# Mutating a nanobody against TusC

The target was the sulfurtransferase complex subunit TusC from Gammaproteobacteria.

Target sequence: MSTTETKNLLFVFDKAPHSSPAAKEGLDALLTASAFGQNVTLLLIGDGIYQIMTNQDPSLLPSKNTAAIFQALDMYGIEKIVTLQSTLDERNLTTADLTIECGIISNDEIADLYSAQQQILSF

Starting nanobody, numbered sequentially along the chain: EVQLVESGGGLVQPGGSLRLSCTTSTSLSSFSLMGWYRQAPGKQRELVASIKRDGSTAYADSMKGRFTISRDNARNTVFLEMNNLTTEDTAVYYCNARARESLYYTDIYWGQGTQVTVSS

The two are predicted to dock like this:
């Protein structure tokens, strides 16, 4: 860290792509935080995992613009993108079903992740 | 102790070109991602271009085809070539480097910035 005051921020997406506009608002906030040098982690759980799926059901897919943003997050400095194994298992998904590289963390790891954050934001 | 030093900014007329350089104190291979951001007066800082360790690049839409990011590993330098500049490109340009340390932590480094002024 080149200065003091870098914060660890966790962005939790838990809503399906078409159930609310929250994903767009969350992506805007995530990109802004990263552009100002905050240490950003994206956690996709529950139905939020559908934001990054490859499946053919149009009702589960995000809008084209939102999907494109998720696929470019690493180039915007968001490299820590994670989900739970249980999120995948409950939906019969594997990492092969996802459009981007997404780390899988355990229940122990998620507790550690939450405790390390200065702010946790849900969308 | 990682330091990023920008150079190449200055005053240029509209339609002109500049090449910004960002030299790092450590090997570029230490960073998973490097990039250029800019901040105009009264505006939020925005990504201009980024380049990964493997050479893949991305650009903000407003820079389409006018800007090119590149890296020279032997010289520990990342470049931003800016062409067809307009007054809207006037900003301080910052070099940024990121080194992913763990699942929970990324080291993030910023340069001091170099002023680019496009004025007729």

All structures and binding effects described here were predicted from computer models, and none was measured.

## Variant 1: Leu103Phe

The starting nanobody served as the template, the best design so far, against which a variant was judged. Its CDR3 residue Leu103, which rested against target Ile105, became phenylalanine. The variant was predicted to bind more weakly. The ring lay on target Val82 and Gly103 instead, while binder Tyr104, Thr106 and Ile108 lost contacts, suggesting that it had unsettled the loop.

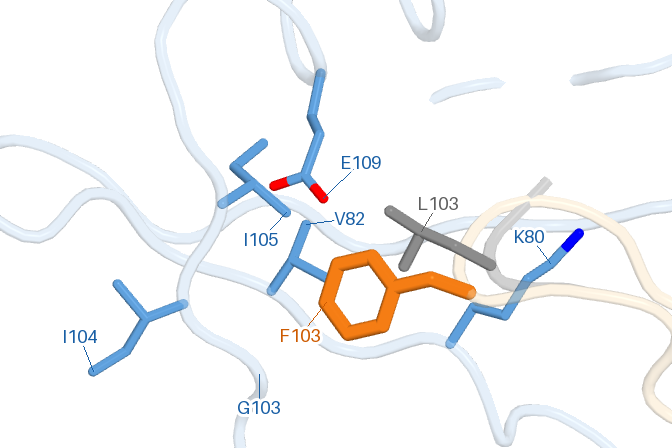
Leu103Phe near target Val82, Gly103 and Ile105, with the old side chain gray, the new one orange and target residues blue. In every panel, a dashed line is a polar contact in that particular model; some don't hold up in repeat predictions, and the text doesn't count them.

## Variant 2: Ser50Ile/Lys52Ile

In CDR2, Ser50 hydrogen-bonded to the backbone of target Met75, and Lys52 formed a salt bridge with target Asp74. Both also touched Met75. With isoleucine at both positions, predicted affinity was far lower, and the complex could not be modelled reliably. Isoleucine's side chain can supply neither polar interaction, although the pair did not reveal which mutation mattered more.

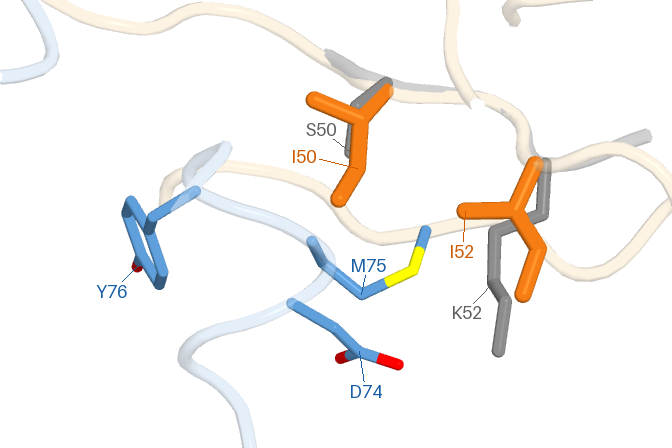
Ser50Ile/Lys52Ile laid onto the template's pose beside target Asp74, Met75 and Tyr76.

## Variant 3: Thr106Leu

Thr106 in CDR3 hydrogen-bonded through its backbone to target Asn39. The leucine variant was predicted to bind much more weakly, and its placement was uncertain. Leucine has the same backbone groups, so the cause probably lay in its greater bulk or in the loss of threonine's hydroxyl and branching near the main chain.

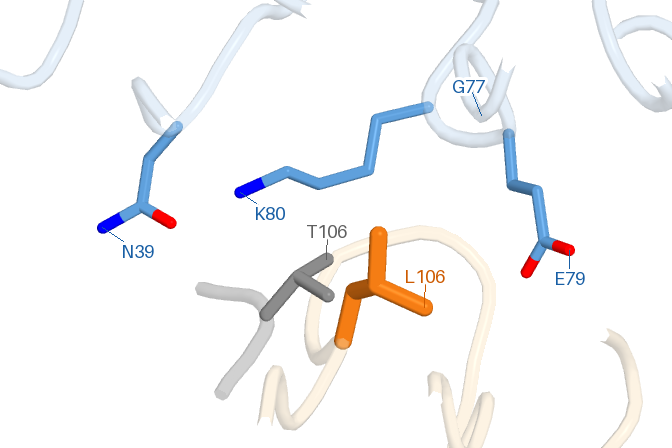
Thr106Leu near target Asn39, Glu79 and Lys80.

## Variant 4: Lys52Met

Methionine replaced Lys52, the CDR2 residue that paired with target Asp74 and leaned on Met75. Predicted affinity fell sharply, and no dependable binding mode emerged. Because methionine approximates lysine's long, flexible shape without its charge, this single mutation pointed to the salt bridge as the important feature.

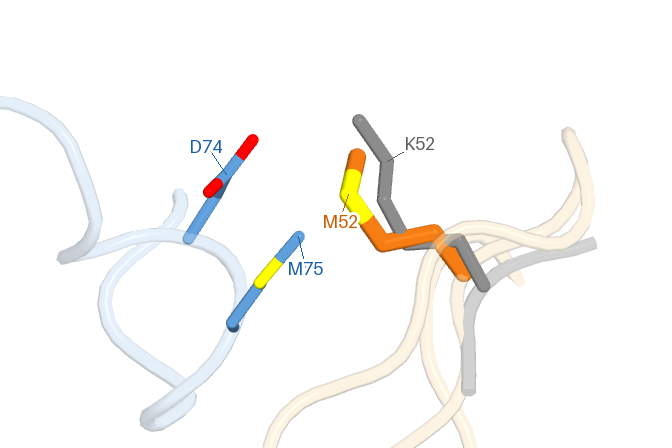
Lys52Met beside target Asp74 and Met75.

## Variant 5: Ile51Pro

Ile51 in CDR2, which only grazed target Met75, was changed to proline. The model predicted much weaker binding and gave no trustworthy arrangement of the two proteins. So small a contact could hardly explain this. Proline lacks a backbone amide hydrogen and may have distorted the strand carrying binder Ser50 and Lys52.

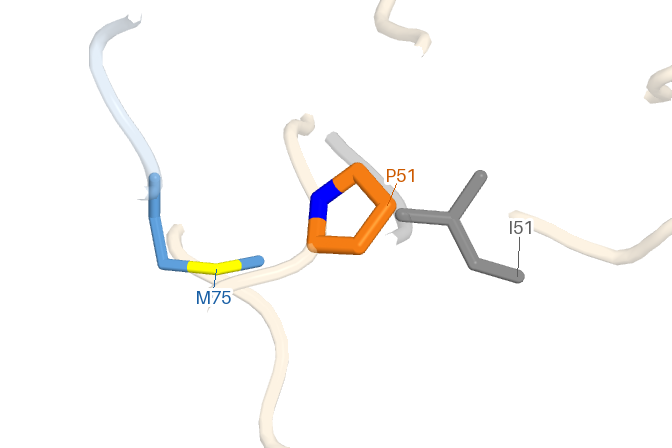
Ile51Pro laid onto the template's pose near target Met75.

## Variant 6: Leu103Glu/Tyr104Asp

Two neighbouring CDR3 residues became acidic. Leu103 had touched target Ile105. Tyr104 had lain against target Asp112 and Leu113, hydrogen-bonding through its own backbone to Asn39 and Lys80 and through its hydroxyl to the backbone of Glu109.

Predicted affinity was lower, and the position of the nanobody was left in doubt. The pair exchanged hydrophobic surface for negative charge near target Glu109 and Asp112, so both lost packing and repulsion were plausible causes.

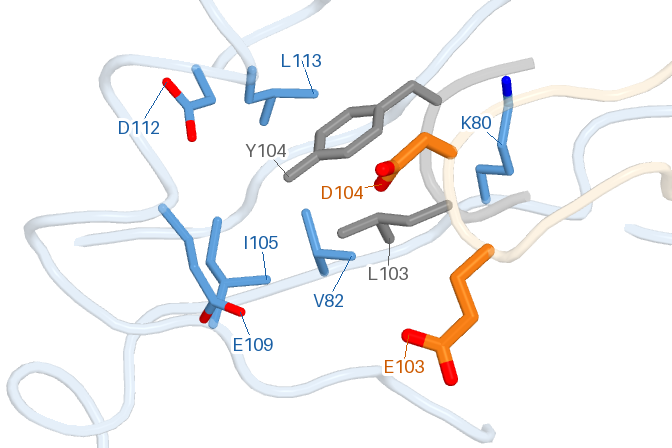
Leu103Glu/Tyr104Asp near target Ile105, Glu109, Asp112 and Leu113.

## Variant 7: Tyr104Phe/Tyr109Asp

Phenylalanine removed the hydroxyl with which binder Tyr104 reached the backbone of target Glu109, and aspartate replaced Tyr109, a CDR3 residue with no lasting target contact. This variant was predicted to bind more weakly.

Phe104 kept the contacts with target Asn39, Asp112 and Leu113 but lost the hydrogen bonds to Lys80 and Glu109. Binder Asp109 stayed clear of the target. Losing those bonds without gaining new packing may have been costly, though an indirect effect of the aspartate could not be excluded.

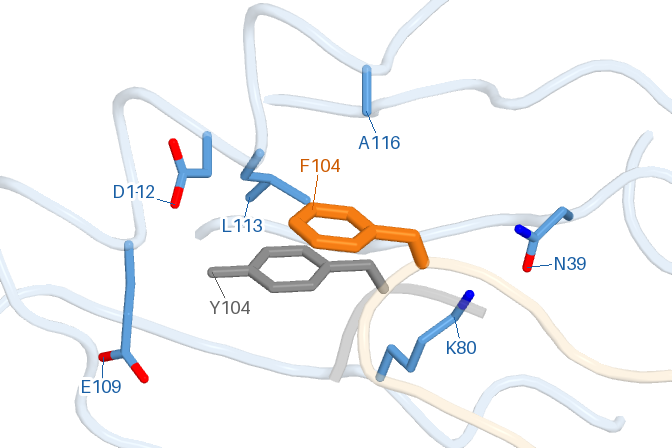
Tyr104Phe near target Asn39, Lys80, Glu109, Asp112 and Leu113.

## Variant 8: Thr106His/Tyr109Gln

Binder Thr106, whose backbone bonded to target Asn39, became histidine, while the noncontacting Tyr109 became glutamine. Predicted affinity was much lower, with no well-defined complex. Taken with Thr106Leu, this suggested that position 106 tolerated larger side chains poorly, although the glutamine may also have contributed.

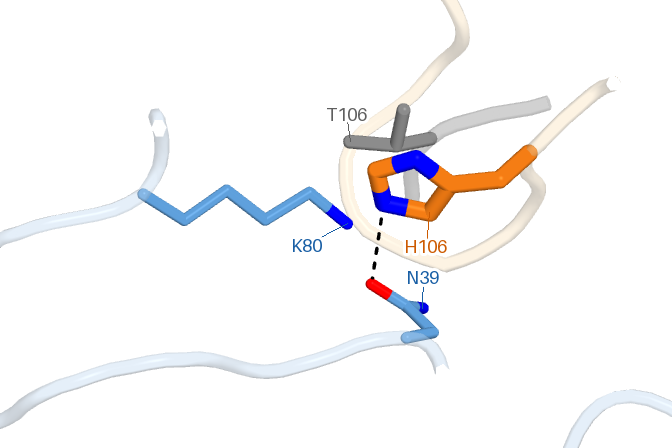
Thr106His beside target Asn39 and Lys80.

## Variant 9: Lys52Tyr

Tyrosine took the place of binder Lys52, the partner of target Asp74 and neighbour of Met75. The variant was predicted to bind far more weakly and could not be placed with confidence. Tyrosine can donate a hydrogen bond but carries no positive charge, so the result again implicated the salt bridge.

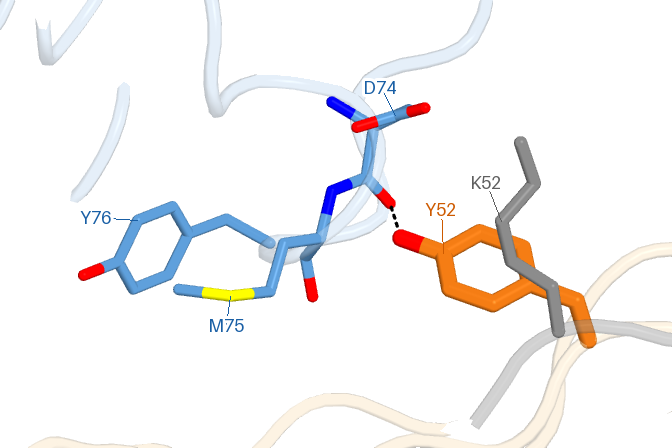
Lys52Tyr near target Asp74, Met75 and Tyr76.

## Variant 10: Tyr104Ile

Binder Tyr104, with its hydrogen bonds to target Asn39, Lys80 and Glu109 and its ring against Asp112 and Leu113, was replaced by isoleucine. The variant was predicted to bind more tightly and became the template.

Ile104 gave up the hydrogen bonds and nestled against target Ile105, Glu109 and Leu113. Binder Leu103, Thr106 and Ile108 gained contacts with target Gly103, Lys80 and Asn39, respectively, although Arg98 let go of target Ser34 and Ile108 left Gly37. A compact, branched side chain apparently suited this partly hydrophobic patch and let the loop settle differently.

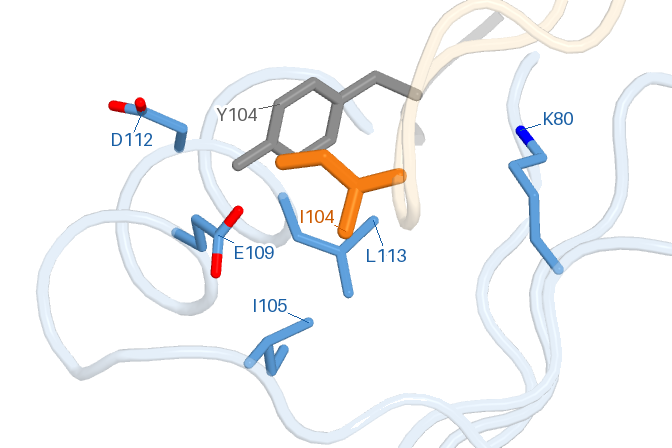
Tyr104Ile among target Ile105, Glu109, Asp112 and Leu113.

## Variant 11: Leu103Trp

In the new template, binder Leu103 touched target Gly103 and Ile105. Changing it to tryptophan raised predicted affinity, and the mutation was carried forward.

The indole spread across target Ile81, Val82, Glu101, Cys102 and Gly103. Glycine leaves the backbone exposed, which probably made room for a broad, flat ring. Phenylalanine had fared differently, but it was smaller and had been tested beside binder Tyr104, so either the ring or its neighbour could explain the contrast.

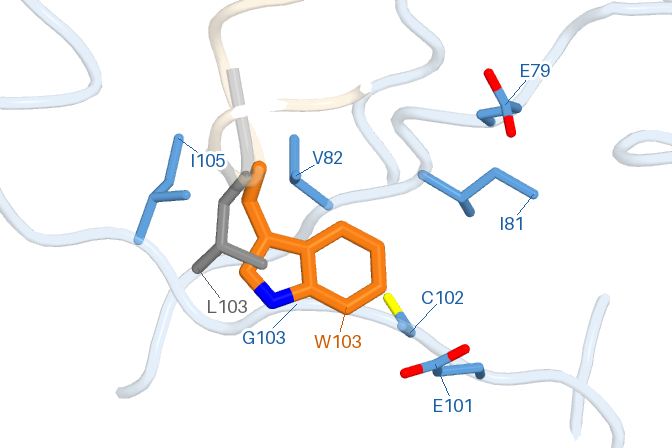
Leu103Trp near target Ile81, Val82, Glu101, Cys102 and Gly103.

## Variant 12: Arg100Val/Trp103Arg

Arg100 in CDR3 hydrogen-bonded to the backbone of target Glu79 and lay along Glu79 and Lys80. It became valine, while Trp103, which covered the patch around target Val82 and Gly103, became arginine. Predicted affinity dropped steeply.

Val100 retained only a contact with target Glu79. Arg103 formed a salt bridge with target Glu101 and touched Gly103 and Ile105, and binder Thr106 gained a hydrogen bond to Lys80, but binder Ile104 lost Ile105. The new polar interactions apparently could not offset the combined losses.

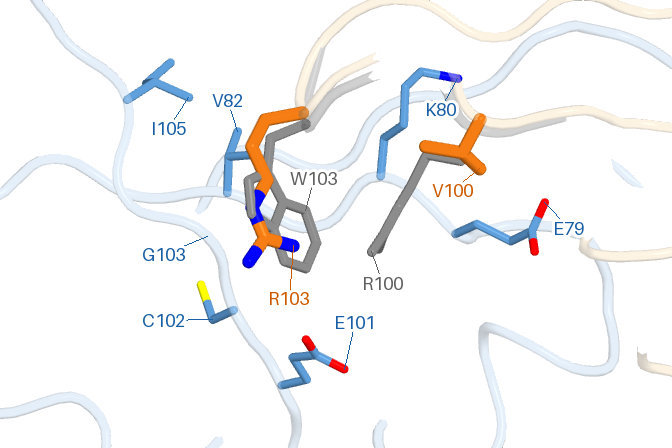
Arg100Val/Trp103Arg near target Glu79, Lys80, Val82, Glu101 and Gly103.

## Variant 13: Ser32Thr/Thr57Ile

Ser32 in CDR1 hydrogen-bonded to target Glu79, whereas Thr57 in CDR2 merely brushed target Met75. With threonine and isoleucine in their places, the nanobody was predicted to bind more tightly, and both mutations entered the template.

Thr32 preserved the hydrogen bond, and Ile57 made no persistent contact. Binder Ser50, Lys52 and Ala58 lost interactions with target Met75, while Leu33, Tyr37 and Arg98 gained them with target Gly77, Phe36 and Gly37, respectively. The nanobody seemed to have shifted, but neither mutation's own contacts explained the gain.

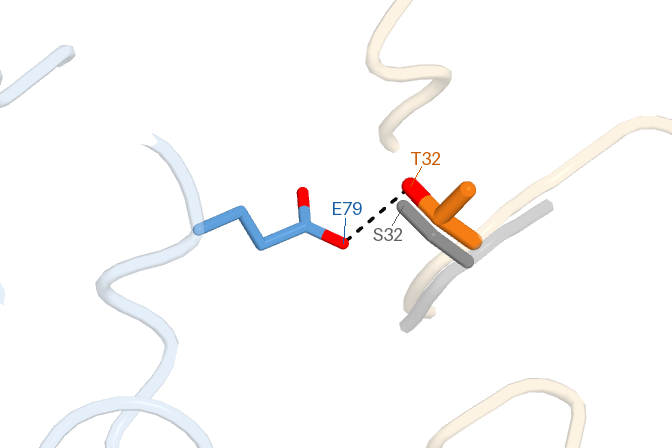
Ser32Thr beside target Glu79.

## Variant 14: Leu33Pro

Leu33 in CDR1, now resting on target Gly77, was mutated to proline. Much weaker binding was predicted. Pro33 scarcely reached Gly77, binder Thr32 and Arg100 lost their hydrogen bonds to target Glu79, and Trp103 lost contact with target Ile81. The short, rigid residue probably both removed packing and disturbed the surrounding loops.

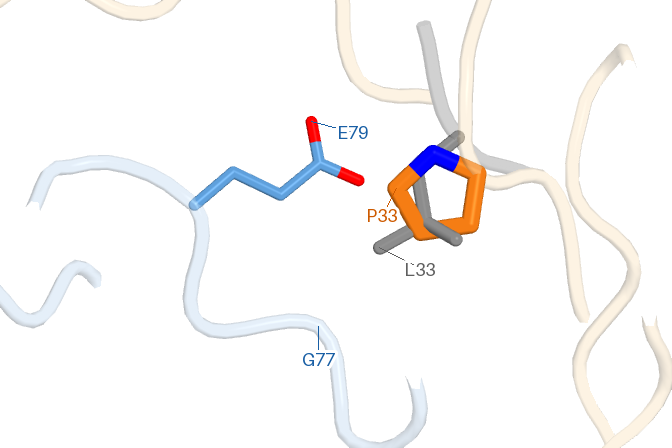
Leu33Pro near target Gly77 and Glu79.

## Variant 15: Ser50Trp/Glu101Arg

By this stage binder Ser50 made only glancing contact with target Met75, and the binder's Glu101 in CDR3 had no regular partner on the target. They became tryptophan and arginine. Predicted affinity was higher, and this variant became the template.

Trp50 lay against target Tyr76 and Gly77, while Arg101 remained without a steady contact. Binder Leu33 gained target Glu79, and framework Arg45 hydrogen-bonded to the backbone of target Thr3 and Glu5, although Trp103 and Thr106 each lost some packing. The indole plausibly filled space that serine had left empty, but the charge reversal might also have helped on this acidic target.

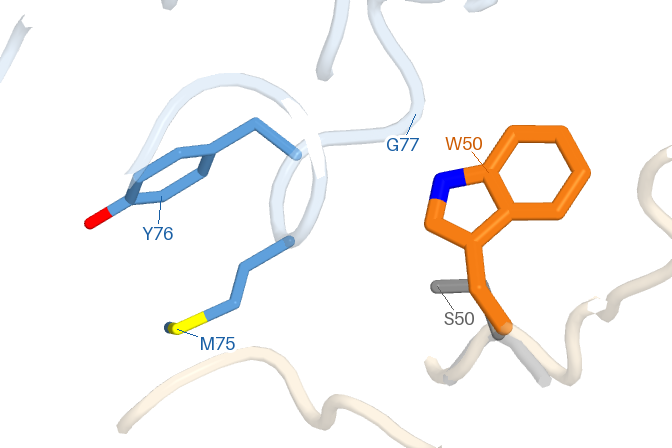
Ser50Trp near target Met75, Tyr76 and Gly77.

## Variant 16: Arg98Glu/Ile108Val

In CDR3, Arg98 hydrogen-bonded to the backbone of target Gly37 and Gln38, and Ile108 touched target Asn39. The variant with glutamate and valine was predicted to bind far more weakly, and its binding mode was unresolved. Glutamate cannot donate hydrogen bonds to backbone carbonyls as arginine does, making it the likelier cause, though the shorter valine was not tested alone.

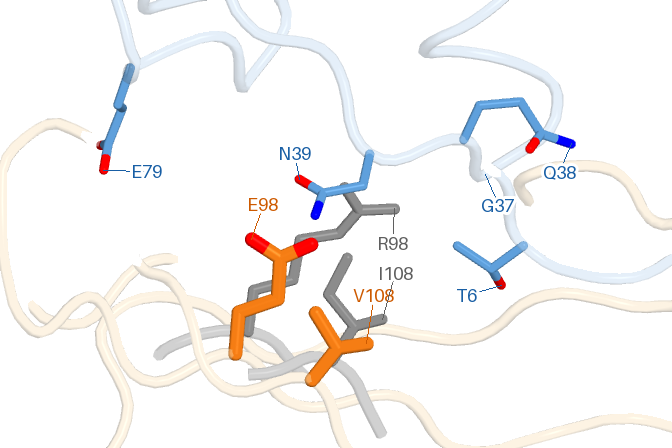
Arg98Glu/Ile108Val near target Gly37, Gln38, Asn39 and Glu79.

## The resulting design

Variant 15 was the best overall, carrying Ser32Thr/Ser50Trp/Thr57Ile/Glu101Arg/Leu103Trp/Tyr104Ile. Its interface was modelled with confidence, and it was predicted to bind far more tightly than the starting nanobody.

Final sequence: EVQLVESGGGLVQPGGSLRLSCTTSTSLSSFTLMGWYRQAPGKQRELVAWIKRDGSIAYADSMKGRFTISRDNARNTVFLEMNNLTTEDTAVYYCNARARRSWIYTDIYWGQGTQVTVSS

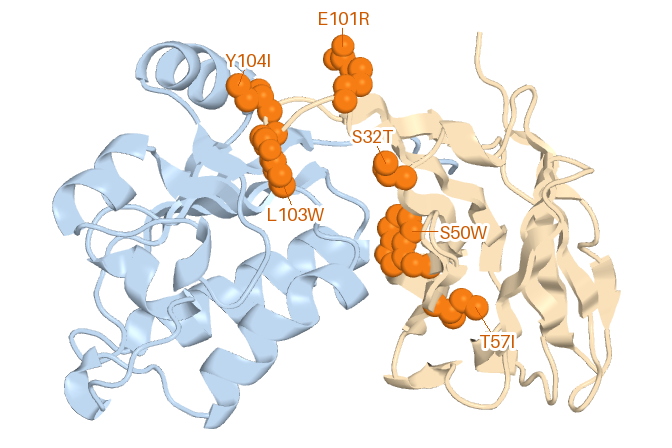
The final complex, with the target pale blue, the nanobody pale orange and side chains that differ from the start as orange spheres.

## What TusC asks of a binder

The predictions favored hydrophobic side chains of particular shapes in CDR3: tryptophan at binder position 103, over target Val82 and Gly103, and isoleucine at 104, against target Ile105 and Leu113. Each was supported by a single mutation. Tryptophan at 50, on target Tyr76 and Gly77, and threonine at 32, bonded to target Glu79, were favored only as parts of pairs.

The models also favored keeping binder Lys52 for its salt bridge to target Asp74, the small Thr106 beside target Lys80, and Leu33 on target Gly77. With less direct evidence, they supported Arg98 against the backbone of target Gly37 and Gln38, and Arg100 along Glu79 and Lys80. Framework Tyr37, Gln44, Arg45, Leu47 and Trp110 completed the interface around target Ala35 to Gly37 and the N-terminus, but were never varied.

The predictions argued against uncharged residues at binder position 52, bulkier ones at 106, and proline at 33 or 51. Variants that brought charge to 103 or 104, or acid to 98, were also predicted to bind more weakly, though each carried a second mutation.